# Interface edits in a minibinder against a Fusarium cytochrome b5 domain protein

The target is a cytochrome b5 heme-binding domain-containing protein from the Fusarium sambucinum species complex.

Target sequence: MDHVDSHLAHQASQENVSFFTPLNLVLICAVLYTTYALMRSSPPPSLPRDTPSTVFRTYNPHTLLPFNGEEGRPVYLAVRGRVFDVSPGRNFYGPGGPYSNFAGRDASRGLACGSFDEDMLTKDLDAPLDKLEGLDEEQMDALRGWEERFLEKYNVVGKLVSMQDYEAQKA

Starting minibinder sequence: MLERLLELARIVRQSKSLSRRTKRILLRIIMVIYMIMKEEIKENGGDSEETKEIIKEILKEMLELSFDVD

Predicted complex (target, then binder):
Amino acid sequence: MDHVDSHLAHQASQENVSFFTPLNLVLICAVLYTTYALMRSSPPPSLPRDTPSTVFRTYNPHTLLPFNGEEGRPVYLAVRGRVFDVSPGRNFYGPGGPYSNFAGRDASRGLACGSFDEDMLTKDLDAPLDKLEGLDEEQMDALRGWEERFLEKYNVVGKLVSMQDYEAQKA
Amino acid sequence: MLERLLELARIVRQSKSLSRRTKRILLRIIMVIYMIMKEEIKENGGDSEETKEIIKEILKEMLELSFDVD
Repeated sequence: MDHVDSHLAHQASQENVSFFTPLNLVLICAVLYTTYALMRSSPPPSLPRDTPSTVFRTYNPHTLLPFNGEEGRPVYLAVRGRVFDVSPGRNFYGPGGPYSNFAGRDASRGLACGSFDEDMLTKDLDAPLDKLEGLDEEQMDALRGWEERFLEKYNVVGKLVSMQDYEAQKA
Repeated sequence: MLERLLELARIVRQSKSLSRRTKRILLRIIMVIYMIMKEEIKENGGDSEETKEIIKEILKEMLELSFDVD
């Protein structure tokens, strides 16, 4: 049954070429399958459930990192020093999501630059927080806009400080 | 291919005729397509600068749409 895929016979068509490429066919099938699965299983989005008590806390990069949605943990991220509970958006920020790189991390530079690469993250958790140097005014305006959107949609659960400031505060 | 995904995301976000529920469903579909394409691009080992810019725009459109569909 090596010739089972009759859809390949349509690849000679050049009208809307991107629609009939093998990659596009796979993507279309994924779209149809996902739509079908969503229609079959439709528990309503049930965001107002009992959440863990939300106590405003001071986080450092090491204590923020575990809140990445693994093992049922909440998903947190920081924007401009505020730590947000983005668990309602677990599909986006949780494991397997397009923004999962920022789960448990400071997302400020990534949001300002519109990039979600690992380069937007401070790799050394013991270093001072990203001071957001090198951003122009347009990027800072974008970051402020995102911060406002996060404030409207997600709960603030604390603040993020550097390890140095955290130890000074503890003393 | 990434360009087509970007156009789809923009059409969905800007549509006045699509319901919020429909936009939410389409957003999830766009996310799945993006994640599949991301793995393919990652295996090729090198993103061109044009590809990186398109990826940034797709991620921005998806993020904006996620706040619109509540």

All structures and binding outcomes here are computed predictions, and none has been measured.

## M31R and E43R

Following M31R and E43R, the complex shows improved predicted binding, and this design becomes the incumbent, the best so far and the basis for further edits. In the binder's second helix, R31 keeps methionine's contacts with target N91, F92 and P98, while position 43 has no lasting partner either way. Arginine may suit this partly polar patch, but the contacts do not show which edit helps.

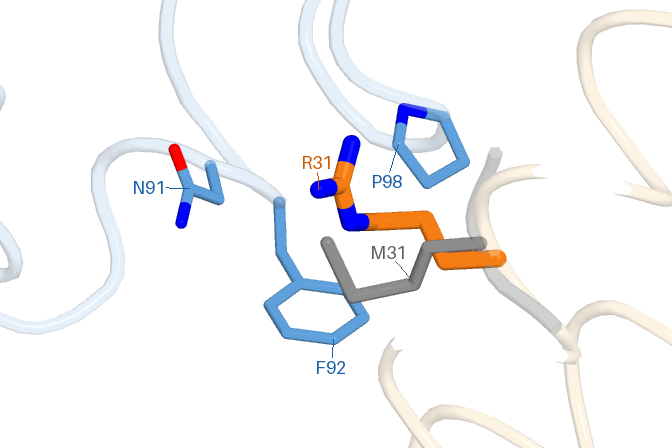
M31R beside target N91, F92 and P98, with the old side chain gray, the new one orange and target residues blue. These views use one predicted model apiece and draw its polar contacts as dashes; a bond that most other predictions lack is treated as absent in the text.

## L27V and I29M

Checked in silico, L27V with I29M looks like a severe downgrade. In the incumbent, L27 rests against target F92 and I29 grazes target V31 and T35, whereas the variant cannot be placed reliably. Valine's shorter reach may contribute, although its effect cannot be separated from methionine's.

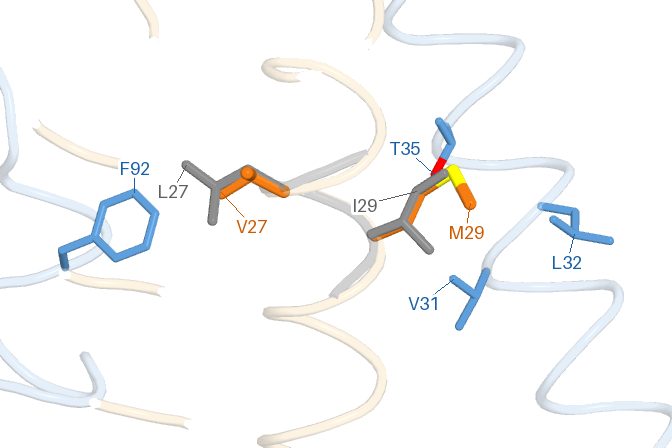
L27V and I29M laid onto the earlier pose, near target V31, T35 and F92.

## L63I and E64Y

When L63I and E64Y are modeled, the complex is strongly destabilized. Binder L63, in the third helix, nestles among target Y99, F116 and W146 and has a backbone hydrogen bond to Y99; its neighbor E64 also meets W146. No dependable arrangement survives, perhaps because branched isoleucine or bulky tyrosine fits these rings poorly.

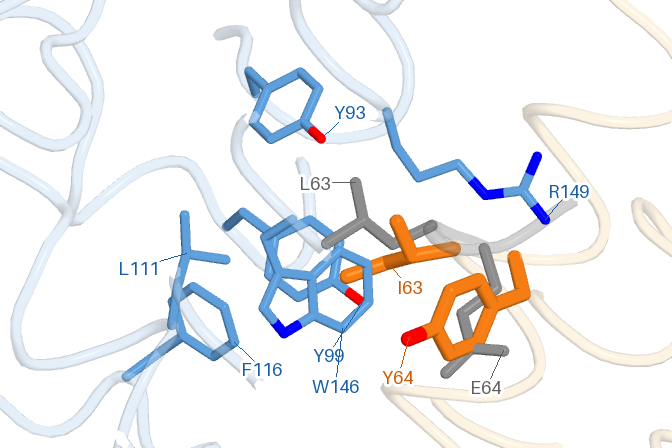
L63I and E64Y with target Y99, F116, W146 and R149.

## L27E and F67M

Following L27E and F67M, predicted binding is badly impaired. Binder F67 ordinarily lies against target W146, R149, F150, K153 and Y154. Methionine removes its flat ring, and glutamate puts a charge where leucine met target F92. Either could explain why the binder's placement becomes uncertain.

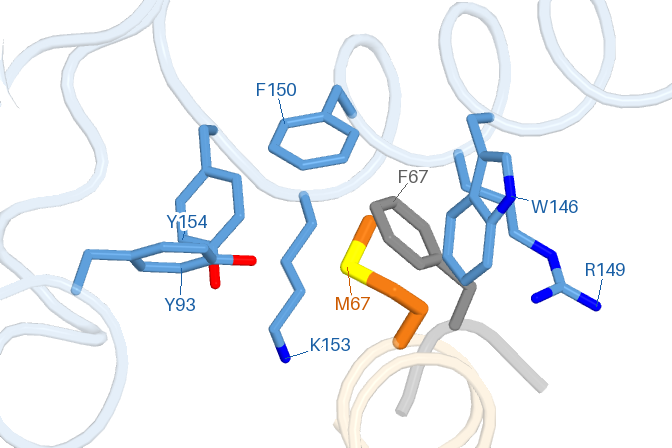
F67M among target W146, R149, F150, K153 and Y154.

## L27M and L63W

In silico, L27M with L63W appears to be a major step down. Both positions stay hydrophobic, yet no convincing complex emerges. Tryptophan may be too large for the space binder L63 fills between target Y99, F116 and W146, though the edit facing target F92 could also matter.

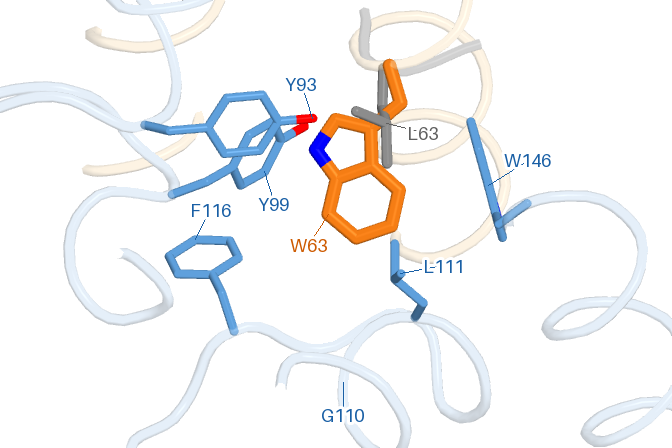
L63W with target Y99, L111, F116 and W146.

## M1F and R31Q

Modeling M1F and R31Q greatly destabilizes the complex. Binder Q31 still touches target F92 and P98 and now hydrogen-bonds to the backbone of N91, but the binder shifts. Its first residue makes no stable contact before or after, so the loss of arginine's length or charge is the likelier, though unproven, cause.

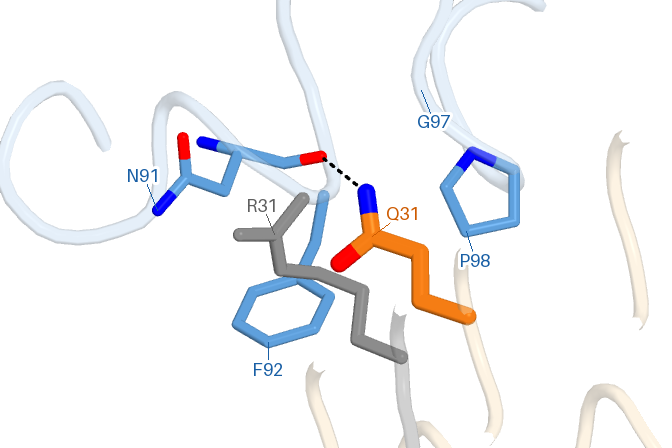
R31Q beside target N91, F92, G97 and P98.

## M1F and I36L

With M1F and I36L, the complex shows weaker predicted binding. Neither the binder's terminal residue nor position 36 in its second helix holds a persistent target contact in either design, so the contacts leave this loss unexplained.

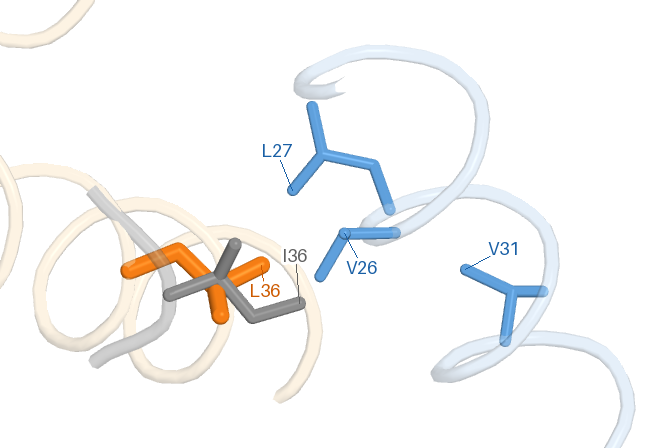
I36L with target V26, L27 and V31.

## L27M and E64Q

Evaluated computationally, L27M with E64Q looks like a downgrade. Binder M27 still meets target F92, and Q64 still meets target W146. Methionine's flexibility or the loss of negative charge near target R149 may be responsible. Since L27M permits a defined complex here, L63W probably drives the earlier, larger loss.

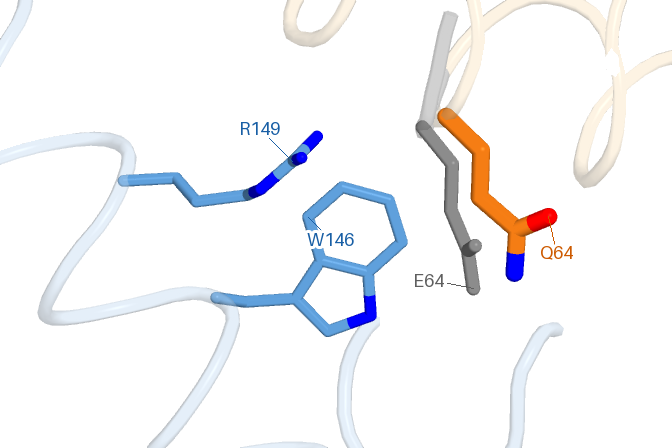
E64Q beside target W146 and R149.

## M1Y and I33F

When M1Y and I33F are modeled, the complex loses stability. In the binder's second helix, F33 settles against target V31, which isoleucine only brushes, while position 1 stays unengaged. The added contact brings no net benefit and does not explain the decline.

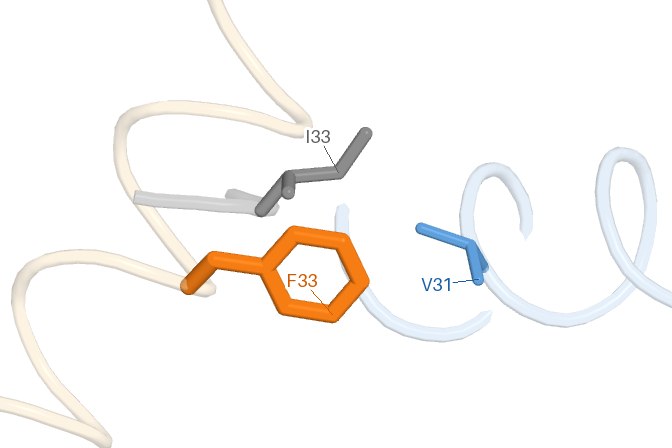
I33F beside target V31.

## L27E and L63S

Following L27E and L63S, predicted binding falls sharply. The binder loses one leucine against target F92 and another against Y99, F116 and W146, and finds no reliable position. Charged glutamate and small, polar serine presumably cover these aromatic surfaces poorly.

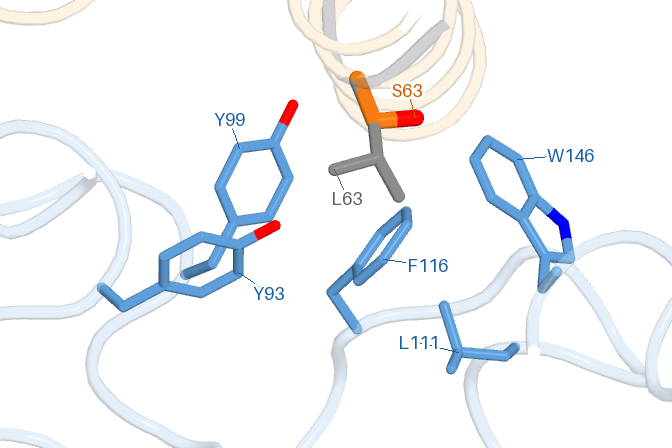
L63S laid onto the earlier pose, with target Y99, F116 and W146.

## L27E and L59Y

Checked in silico, L27E with L59Y looks far worse than the incumbent. Binder L59 sits against target P98, Y99 and F116, with a backbone hydrogen bond to Y99; the variant has no trustworthy bound structure. Tyrosine may crowd this site, but glutamate facing target F92 could suffice to disrupt it.

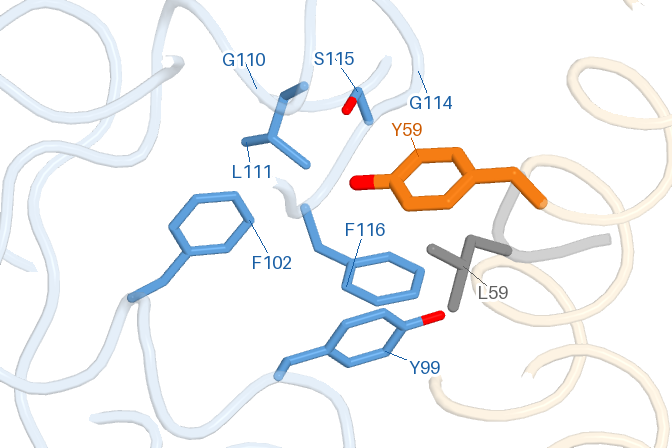
L59Y with target Y99, F102, L111 and F116.

## L63I and F67M

Once L63I and F67M are modeled, the complex is severely destabilized. Both original residues meet target W146 from successive turns of the binder's third helix, and without them its placement is unresolved. The replacements are hydrophobic too, which suggests that this aromatic surface selects for shape.

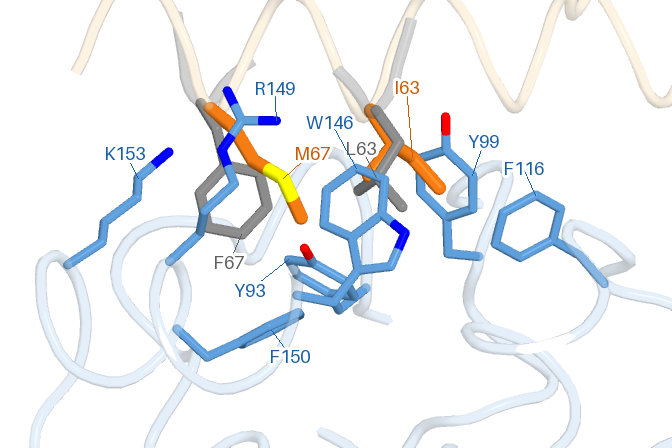
L63I and F67M laid onto the earlier pose, with target Y99, F116, W146 and F150.

## K56R and K60L

Following K56R and K60L, predicted binding improves, and both edits join M31R and E43R in the incumbent. Binder position 56 trades a salt bridge with target D117 for contact with G114 and S115, including a hydrogen bond to the G114 backbone. Binder L60 lies against target F116, which lysine only skims. Either the backbone bond or better nonpolar coverage of the ring could supply the gain.

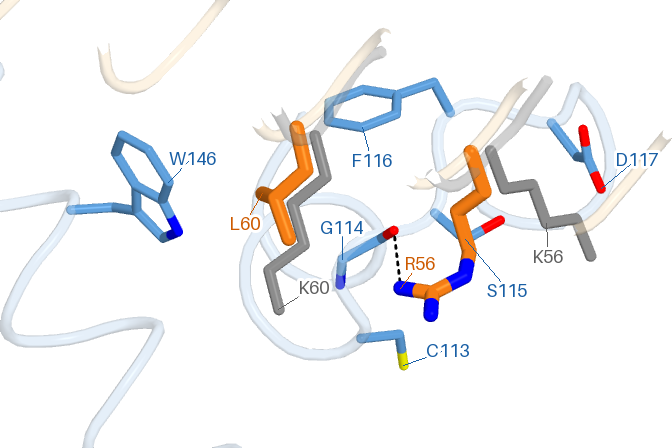
K56R and K60L with target G114, S115, F116 and D117.

## G46S and L63M

In silico, G46S with L63M amounts to a large downgrade. Binder loop position 46 remains unengaged, while M63 keeps target Y99, F116 and W146 but exchanges Y93 for L111. The binder moves: L27 and R31 leave target F92, R31 also leaves N91, and binder I11 takes over both partners. Binder R4 gains a hydrogen bond to the target P98 backbone. Flexible methionine may fix the helix less precisely than leucine, although a loop effect remains possible.

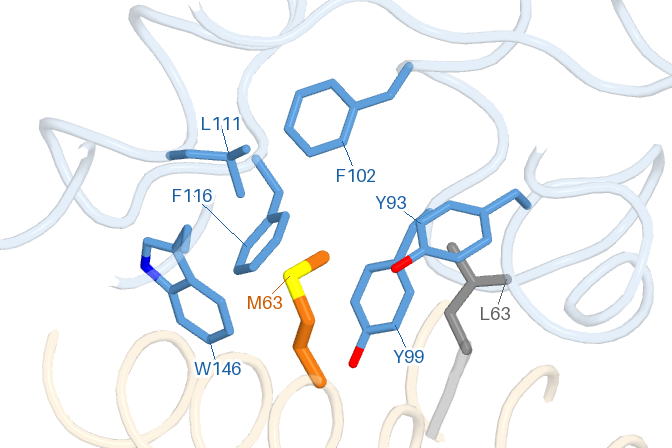
L63M with the old binder laid onto the new pose, near target Y93, Y99, L111, F116 and W146.

## L27V and I33F

Modeled together, L27V and I33F destabilize the complex. Binder V27 retains target F92, which binder S66 now also touches, while F33 loses isoleucine's contact with target L27. Both edits have already appeared in poorer designs, so neither can be blamed alone.

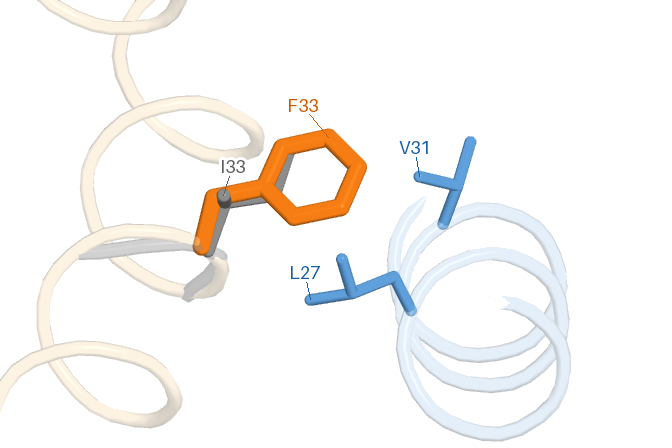
I33F with target L27 and V31.

## R28E and D70N

After R28E and D70N, the complex shows stronger predicted binding, and the incumbent acquires both edits. Binder position 28 swaps a glancing contact with target L38 for similarly light ones with T34, N91 and F92. Terminal N70 stays against target K153 but loses aspartate's salt bridge, and binder L60 gains target G114. A subtle reseating may help, but the contacts offer no clear explanation.

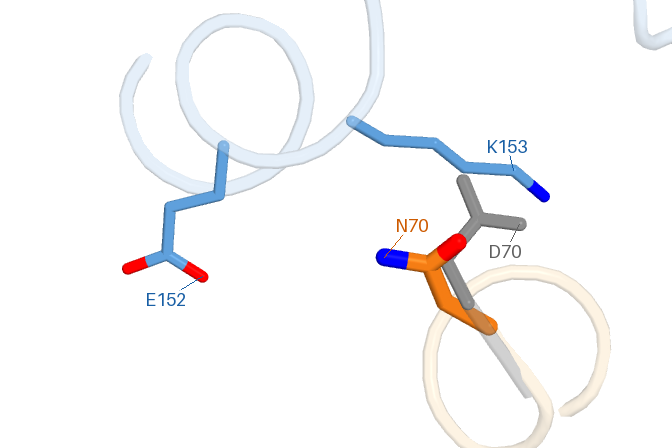
D70N beside target E152 and K153.

## E64D and S66L

Checked computationally, E64D with S66L looks like a steep downgrade. In the incumbent, E64 lies against target W146 and forms a salt bridge with R149, while S66 has a backbone hydrogen bond to target K153. The variant lacks a credible placement, possibly because aspartate reaches less far or leucine crowds the space serine occupies.

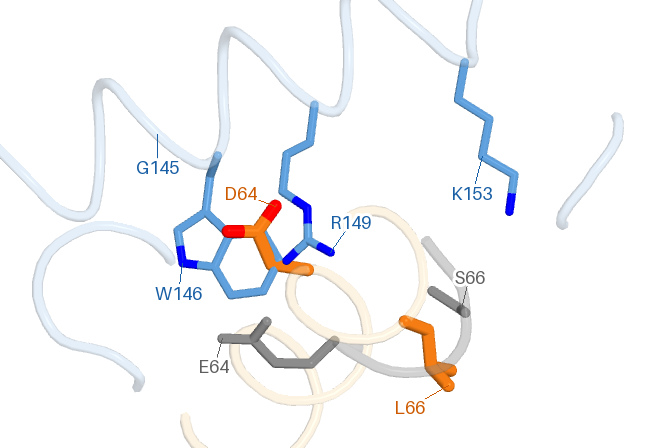
E64D and S66L laid onto the earlier pose, with target W146, R149 and K153.

## The final design and what the target favors

The best design carries R28E, M31R, E43R, K56R, K60L and D70N. It is predicted to bind far better than the starting design, with a confidently modeled interface.

Final sequence: MLERLLELARIVRQSKSLSRRTKRILLEIIRVIYMIMKEEIKRNGGDSEETKEIIREILLEMLELSFDVN

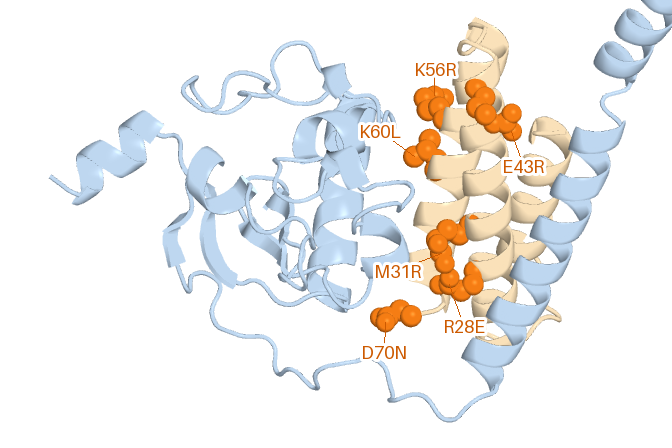
The final complex, with the target pale blue, the binder pale orange and side chains that differ from the start as orange spheres.

Because every design pairs two edits, preferences at single positions are inferences. The predictions favor a third helix that presents L59, L60, L63 and F67 to the target's aromatic surface around Y99, F116, W146 and F150. Leucine at 63 has the most support, since designs with isoleucine, methionine, tryptophan or serine there all fare far worse. Polar binder residues border this core: R56 bonds to the target G114 backbone, E64 and D68 pair with target R149, and S66 and N70 meet target K153.

On the second helix, the predictions favor leucine at 27 against target F92 and arginine at 31 across target N91, F92 and P98, with binder Y34 and M35 also covering P98. They disfavor glutamate at 27, phenylalanine at 33, reshaping the core at 59, 63 or 67, and shortening E64 while enlarging S66. An extra contact or hydrogen bond does not ensure better predicted binding, and a design can improve while giving up a salt bridge.